Side-chain replacements in a nanobody directed at a family 1 glycosyltransferase

The target was a Microbacteriaceae glycosyltransferase family 1 protein, possibly a single domain: MIRLLWRLYHLTPWRQRRLLQRADAVVTVSETTREILRRYKSTTRPIVVVPNAAGEPDEASAALAASLPDRSAARSLVYMGSFMPHKNVESLARAMRLLPDYELHFMSRASDETVEMLRSLAPTAKLVFHQGASDEECRATFARATAVVGTSRDEGFGIPLVEAMSLGTPIVVSDIPIFREVGGDAAVYVDPLSAKGIADGVRVLEDSAVWRKLSARARERAATYSWRTSARALFTLLSEVGRR

The starting binder was a nanobody, numbered sequentially along its chain: QVQLVESGGGLVQAGGSLRLSCAVSGRTFGYFAMGWFRQAPGKEREFVAGISSNGGRTYVADSAKGRFTISRDNAKNSVYLQMDSLKPEDTALYYCAADVYFGPGSAPNPNNYFYWGQGTQVTVSS

Here is the predicted structure of the unmutated complex.
């Protein structure tokens, strides 16, 4: 019988260690997590990275993105994520004080208290709350945007980032290992604790030549995260482990 | 409108030293990885050295390894190439270039850079 560990964060540290030592192989979603498991010597078994993926863009979103080959002047930013403290959305709101010509679109549902707090941090900024956008609305908003932004201090994988990149939308993200892994050469990396740094990072994308080059890199990068590629890696692993 | 201006070139005897500077305009210099390239007459543009945006990683081409050092001063919006033990083969027009990404596999490829200076001439006499 082949024993695979896919996700560990819901277990106590003692149960995590016990399960890791019993598995034939460990499957993780990122190189960043594999490096952590190796650094702490959590297992002697093979550790295989099978990344999460985004699906192919639907035809409508792909057509919209193709009709907008240069969005450097769109002045539209999108945040797709929760409002938990580690997402650090407060710093993003503060950065909007320095970007009065930009709209920031929040796609997820936010409580009235959260909306009031974010508006108080950036009272003159153009903050747009979609209050739980549909998948179609999210993809359309990505396809029109100058960038998708993320200021998390800690993150698992960032599936919305891959979705945006598949539509040719560059990303402006925290300089953390998981975002370096996901974004590669298609992102502008910022200090998530610096509102000025976030704003200045966004303004890098105002140059059309820069925007176009990063858009092309984003499409190329996103293609490496296909479900077909992840399924192939898992199948190869299962075949190798089954031979043993 | 980011502009890159090189300086510090000139004529030097073989075995000598030069320090090239590249001044980068604007507020966004800290987001750029920087590279130095050179082009001798009749030859392709070749990579010399690269540096990450925070200066923490560098990469020097084999032809310059041990002789050239790349550095940066983000407070002065400048990147530098210290060239020691110069040879006649180092004679070329030297360019600085900017990208938002740094890696050993990407830094040597000039097609990855979207800003270029006009170049500064280095001539090494025998």
């Amino acid at each position: 019988m082949i024993r695979l560990l896919w996700r560990l964060y819901h277990l106590t540290p003692w149960r995590q260690r016990r399960l890791l030592q019993r598995a034939d192989a460990v499957v993780t979603v990122s190189e960043t997590t594999r490096e952590i498991l190796r650094r702490y010597k959590s297992t002697t078994r093979p550790i295989v990275v099978v990344p999460n993926a985004a699906g192919e863009p639907d035809e409508a979103s792909a057509a919209l993105a193709a009709s907008l080959p240069d969005r450097s002047a769109a002045r539209s930013l999108v945040y797709m994520g929760s409002f938990m403290p580690h997402k650090n959305v407060e710093s993003l709101a503060r950065a909007m004080r320095l970007l009065p010509d930009y709209e920031l679109h929040f796609m997820s549902r936010a409580s009235d208290e959260t909306v009031e707090m974010l508006r108080s941090l950036a009272p003159t900024a153009k903050l747009v709350f979609h209050q739980g956008a549909s998948d179609e609305e999210c993809r359309a908003t990505f396809a029109r945007a100058t960038a998708v932004v993320g200021t998390s201090r800690d993150e698992g994988f960032g599936i919305p980032l891959v979705e945006a990149m598949s539509l040719g939308t560059p990303i402006v993200v925290s300089d953390i290992p998981i975002f370096r892994e996901v974004g590669g050469d298609a992102a502008v990396y910022v200090d998530p604790l610096s509102a000025k740094g976030i704003a200045d990072g966004v303004r890098v994308l105002e140059d059309s030549a820069v925007w176009r080059k990063l858009s092309a890199r984003a499409r190329e990068r996103a293609a490496t995260y296909s479900w077909r590629t992840s399924a192939r890696a898992l199948f190869t692993l299962l075949s190798e482990v089954g031979r043993r | 409108q980011v502009q890159l201006v090189e300086s510090g070139g000139g004529l030097v005897q073989a075995g000598g030293s030069l320090r090239l500077s590249c001044a980068v305009s604007g507020r966004t210099f800290g987001y750029f990885a920087m590279g130095w390239f050179r082009q001798a007459p009749g030859k392709e543009r070749e990579f010399v050295a690269g540096i990450s945006s925070n200066g923490g990683r560098t990469y020097v081409a084999d032809s310059a390894k041990g002789r050239f050092t790349i550095s940066r001063d983000n407070a002065k919006n400048s990147v530098y190439l210290q060239m020691d033990s110069l040879k006649p083969e180092d004679t070329a027009l030297y360019y600085c270039a900017a990208d938002v990404y740094f890696g050993p596999g990407s830094a040597p490829n000039p097609n990855n850079y979207f800003y270029w200076g006009q170049g500064t001439q280095v001539t090494v006499s025998s």

The site comprised a helical surface running from target K196 to R217, together with R180 and the loop and strand spanning G184 to Y189. Binder CDR1 lay against target D200, G201 and V204, while CDR3 reached G184, D185, D207, V210, K213, L214 and R217. All structures and binding outcomes were computed, and none came from measurement. Each design was built from, and compared with, the best so far, called the reference.

With Y31V, N111D and N112Q, the binder was predicted to bind better. In CDR1, V31 gave up the tyrosine's hydrogen bond to the target G197 backbone but still lay against D200, G201 and V204. In CDR3, D111 kept a backbone hydrogen bond to target K213, and Q112 added a hydrogen bond to R217. Binder F32 and V100 gained contacts with target V204 and V188, respectively, although R27 lost its salt bridge to D200. All three replacements entered the reference.

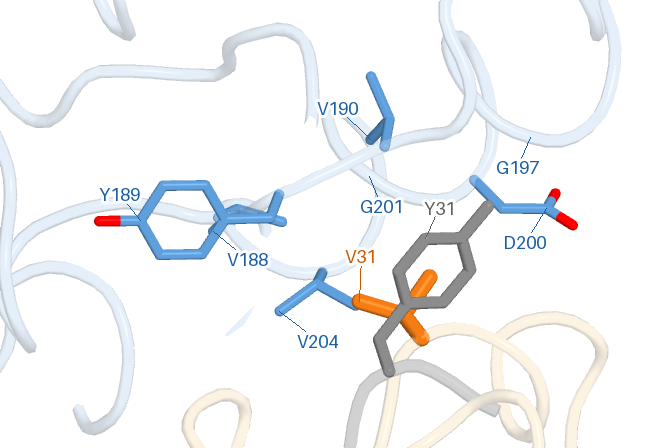
Y31V beside target G197, D200, G201 and V204, with the old side chain gray, the new one orange and target residues blue. The close-ups each come from a single predicted structure, whose polar contacts are dashed; the text follows the consensus of the predictions, so the two can differ.

What Y113K and F114Q did was sharply reduce predicted binding. Binder Y113 had only grazed target K213, but F114 had rested against V210, K213 and L214. No reliable pose emerged, perhaps because a polar amide suited this largely nonpolar patch poorly and the lysine added charge near K213.

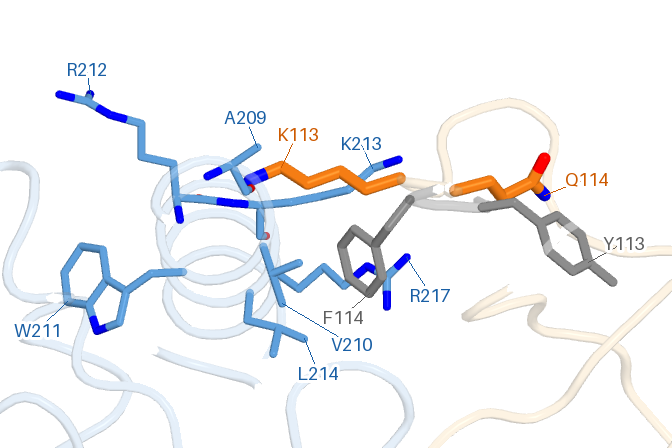
Y113K and F114Q laid onto the earlier pose, near target V210, K213 and L214.

For F102Y with F114S, the prediction was much weaker binding. Y102 lost the phenylalanine's marginal contact with target R180, while S114 only brushed V210 and K213. Serine was probably too small and polar to cover the patch.

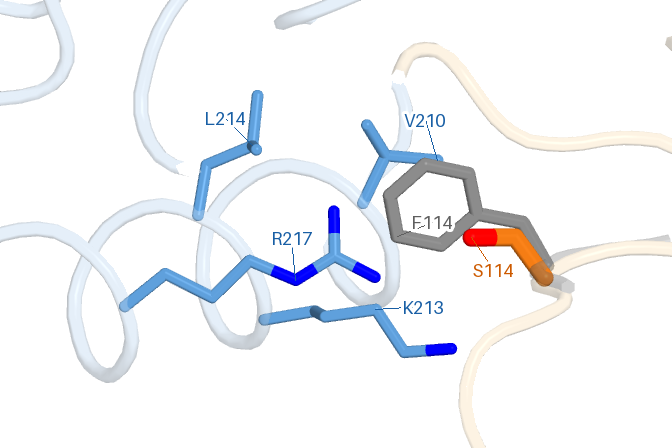
F114S beside target V210, K213, L214 and R217.

Given R27Q and F114I, the binder was expected to bind about equally well. Q27 removed a positive charge near target R203 but made only faint contacts. I114 held V210 and K213 without reaching L214, suggesting that a large aliphatic group could do much of the ring's work. The reference stood.

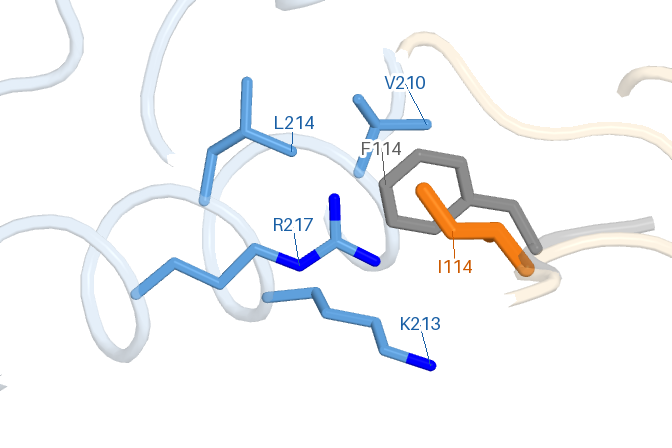
F114I beside target V210, K213, L214 and R217.

The effect of D99S and G103D, both in CDR3, was a large boost in predicted binding. S99 gave up a salt bridge to target R217, and position 103 made no lasting contact before or after. Binder D111 gained a backbone hydrogen bond to R217 as Q112 lost one. These contacts did not explain the gain. Both replacements were carried forward.

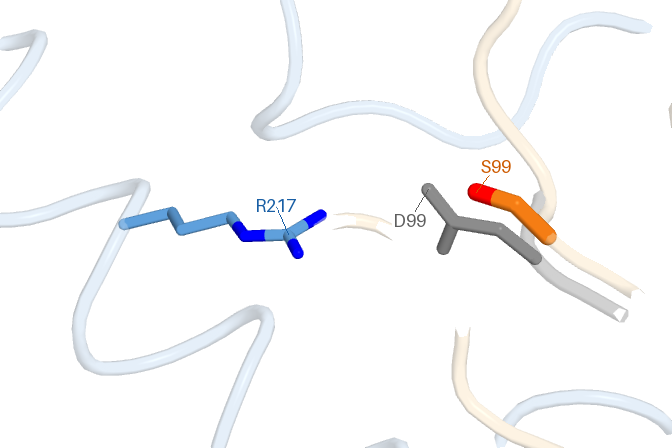
D99S beside target R217.

Binding was judged far weaker in the model with V31R and V100F. Binder V31 had fitted against target D200, G201 and V204, and V100 against V188 and L214. No dependable pose remained, possibly because the larger side chains crowded these close contacts.

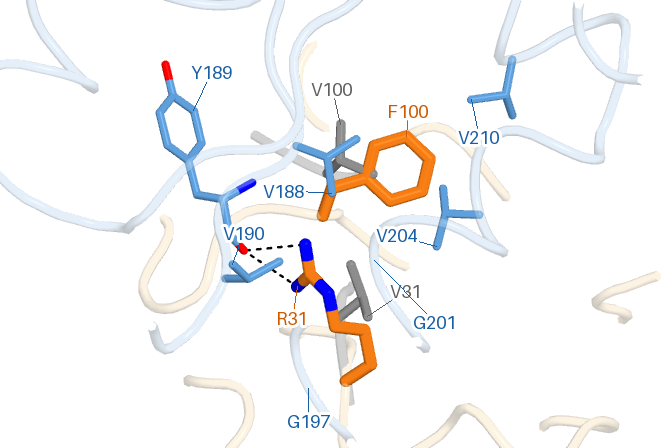
V31R and V100F near target V188, G201, V204 and V210.

With R27K and T28K, the binder was predicted to bind much worse. K27 formed a backbone hydrogen bond to target K196, and K28 kept the threonine's contacts with D200 and V204 while adding R203. Extra positive charge beside R203 may have been unfavorable, but the contacts gave no clear explanation.

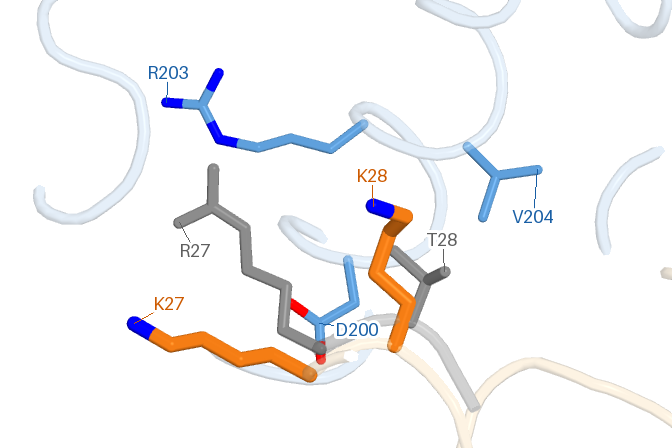
R27K and T28K beside target D200, R203 and V204.

What V31Y and Q112R did was greatly lower predicted binding. The first restored the original tyrosine over target G201, and the second introduced a positive charge where glutamine had skimmed D185 and R217. The complex could not be modelled confidently. Since the starting binder had accommodated Y31, repulsion from R217 may have contributed.

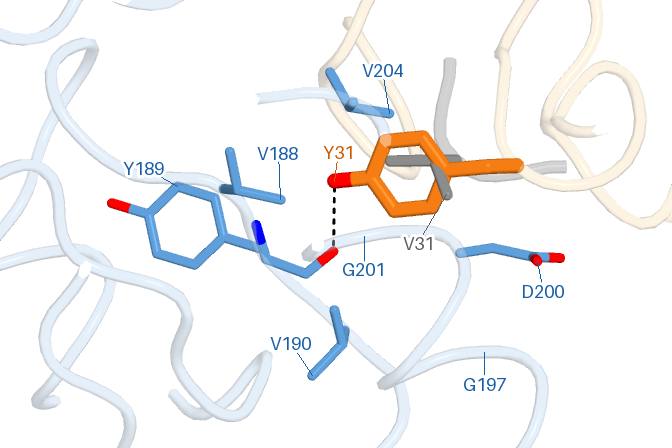
V31Y beside target G197, D200, G201 and V204.

For R27Y, Y101L and F114L together, the computed verdict was far weaker binding. Binder R27 had sat near target R203, Y101 against G184 and D185, and F114 over V210, K213 and L214. No trustworthy pose was found. Removing two interface rings at once could have been responsible.

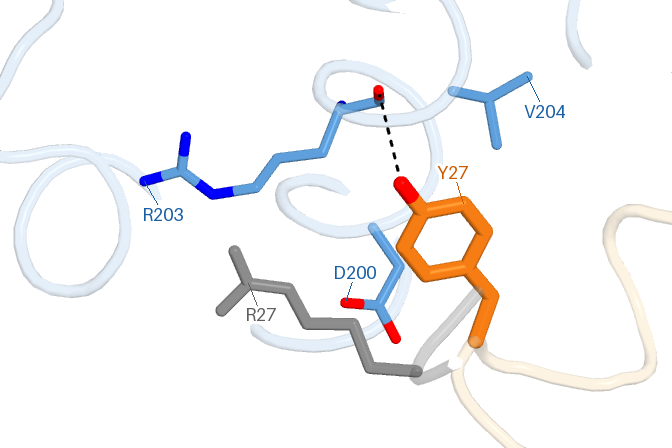
R27Y near target D200, R203 and V204.

Given V31F and F114I, the binder was expected to bind far worse. F31 extended to target V188 and V190, but binder T28, F32 and V100 lost contacts with D200, V204 and V188, respectively. I114 again missed L214. As F114I had appeared earlier without a net penalty, the likelier cause was the ring at 31 displacing its neighbors.

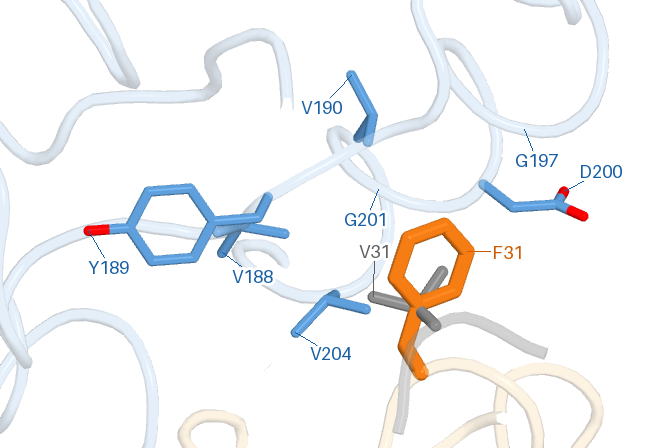
V31F beside target V188, V190, D200, G201 and V204.

The effect of F32W, Y101P and D111R was to reduce predicted binding. The pose shifted, with W32 reaching beyond target V204 to D207 and V210, and P101 leaving G184 and D185 for G201 and V204. R111 formed a salt bridge to D185 but lay near the like-charged R217. Binder T28 lost its hold on D200 and V204, so the new contacts apparently failed to repay the old.

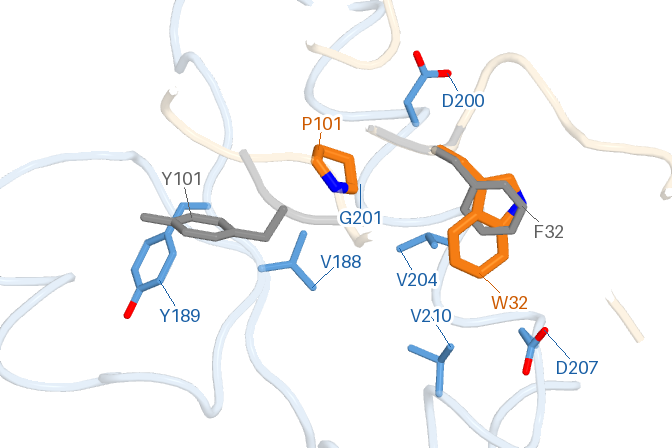
Y101P and F32W near target G201, V204, D207 and V210, with the old binder laid onto the new pose.

Binding was predicted to improve with V100T and S106R in CDR3. Threonine, shaped like valine but more polar, stayed against target V188 and lost L214. Position 106 had no persistent target contact as either residue, leaving the gain unexplained. This design became the reference.

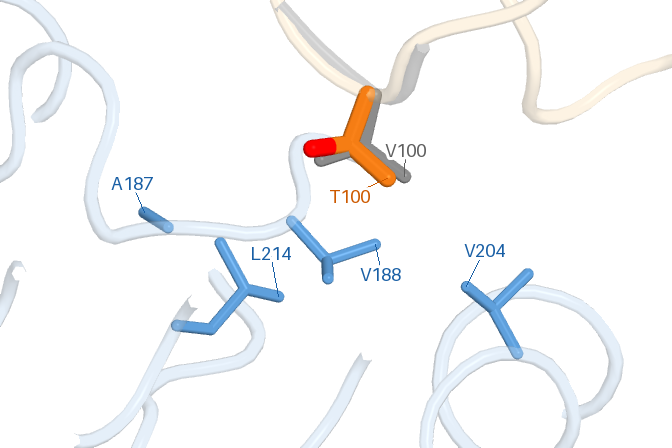
V100T beside target A187, V188, V204 and L214.

With F102M and F114V, the binder was predicted to bind worse. M102 gained a backbone hydrogen bond to target R180, and binder T100 and Y113 gained hydrogen bonds to A187 and K213, respectively. However, V114 touched only V210, and uncovering K213 and L214 plausibly outweighed these additions.

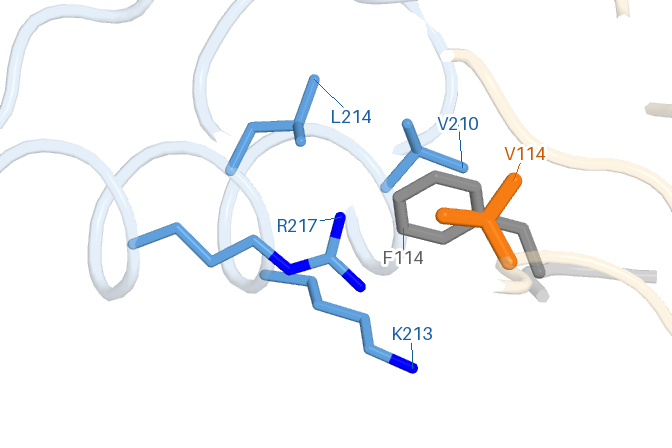
F114V beside target V210, K213, L214 and R217.

What F102R and F114R did was cut predicted binding severely. Arginines replaced one ring near target R180 and another against V210, K213 and L214. No credible pose resulted, consistent with repulsion from basic residues and loss of nonpolar contact.

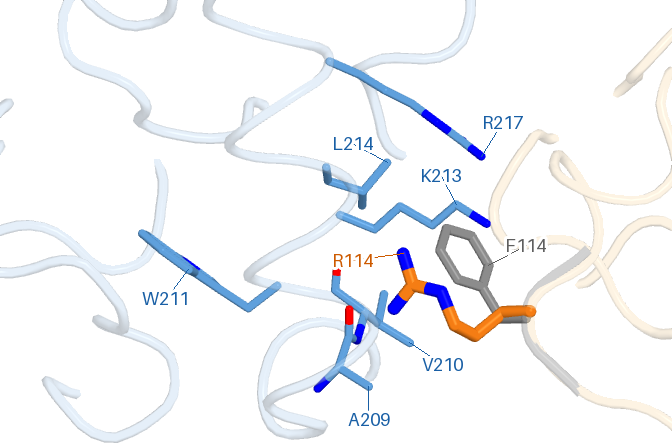
F114R laid onto the earlier pose, near target V210, K213, L214 and R217.

The best design carried Y31V, D99S, V100T, G103D, S106R, N111D and N112Q. It had a confidently modelled interface and was predicted to bind far better than the starting nanobody: QVQLVESGGGLVQAGGSLRLSCAVSGRTFGVFAMGWFRQAPGKEREFVAGISSNGGRTYVADSAKGRFTISRDNAKNSVYLQMDSLKPEDTALYYCAASTYFDPGRAPNPDQYFYWGQGTQVTVSS

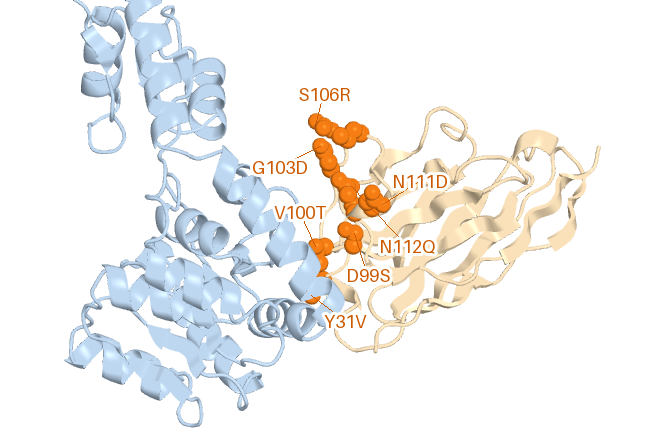
The final complex, with the target pale blue, the binder pale orange and side chains differing from the start as orange spheres.

Because replacements always came in groups, the preferences at individual positions remained inferences. In CDR1, the predictions favored compact T28 and V31, with F32 alongside, against the target surface around D200, G201 and V204. In CDR3, they favored a small branched residue at 100 against target V188, and Y101 against G184 and D185. They also favored a large hydrophobic residue at 114, preferably phenylalanine, over target V210, K213 and L214. Binder D111 supplied backbone hydrogen bonds to K213 and R217, and Y115, never varied, hydrogen-bonded to D207. The predictions disfavored designs with added bulk at 31 or 100, small or polar residues at 114, or new positive charge beside target R180, R203, K213 or R217.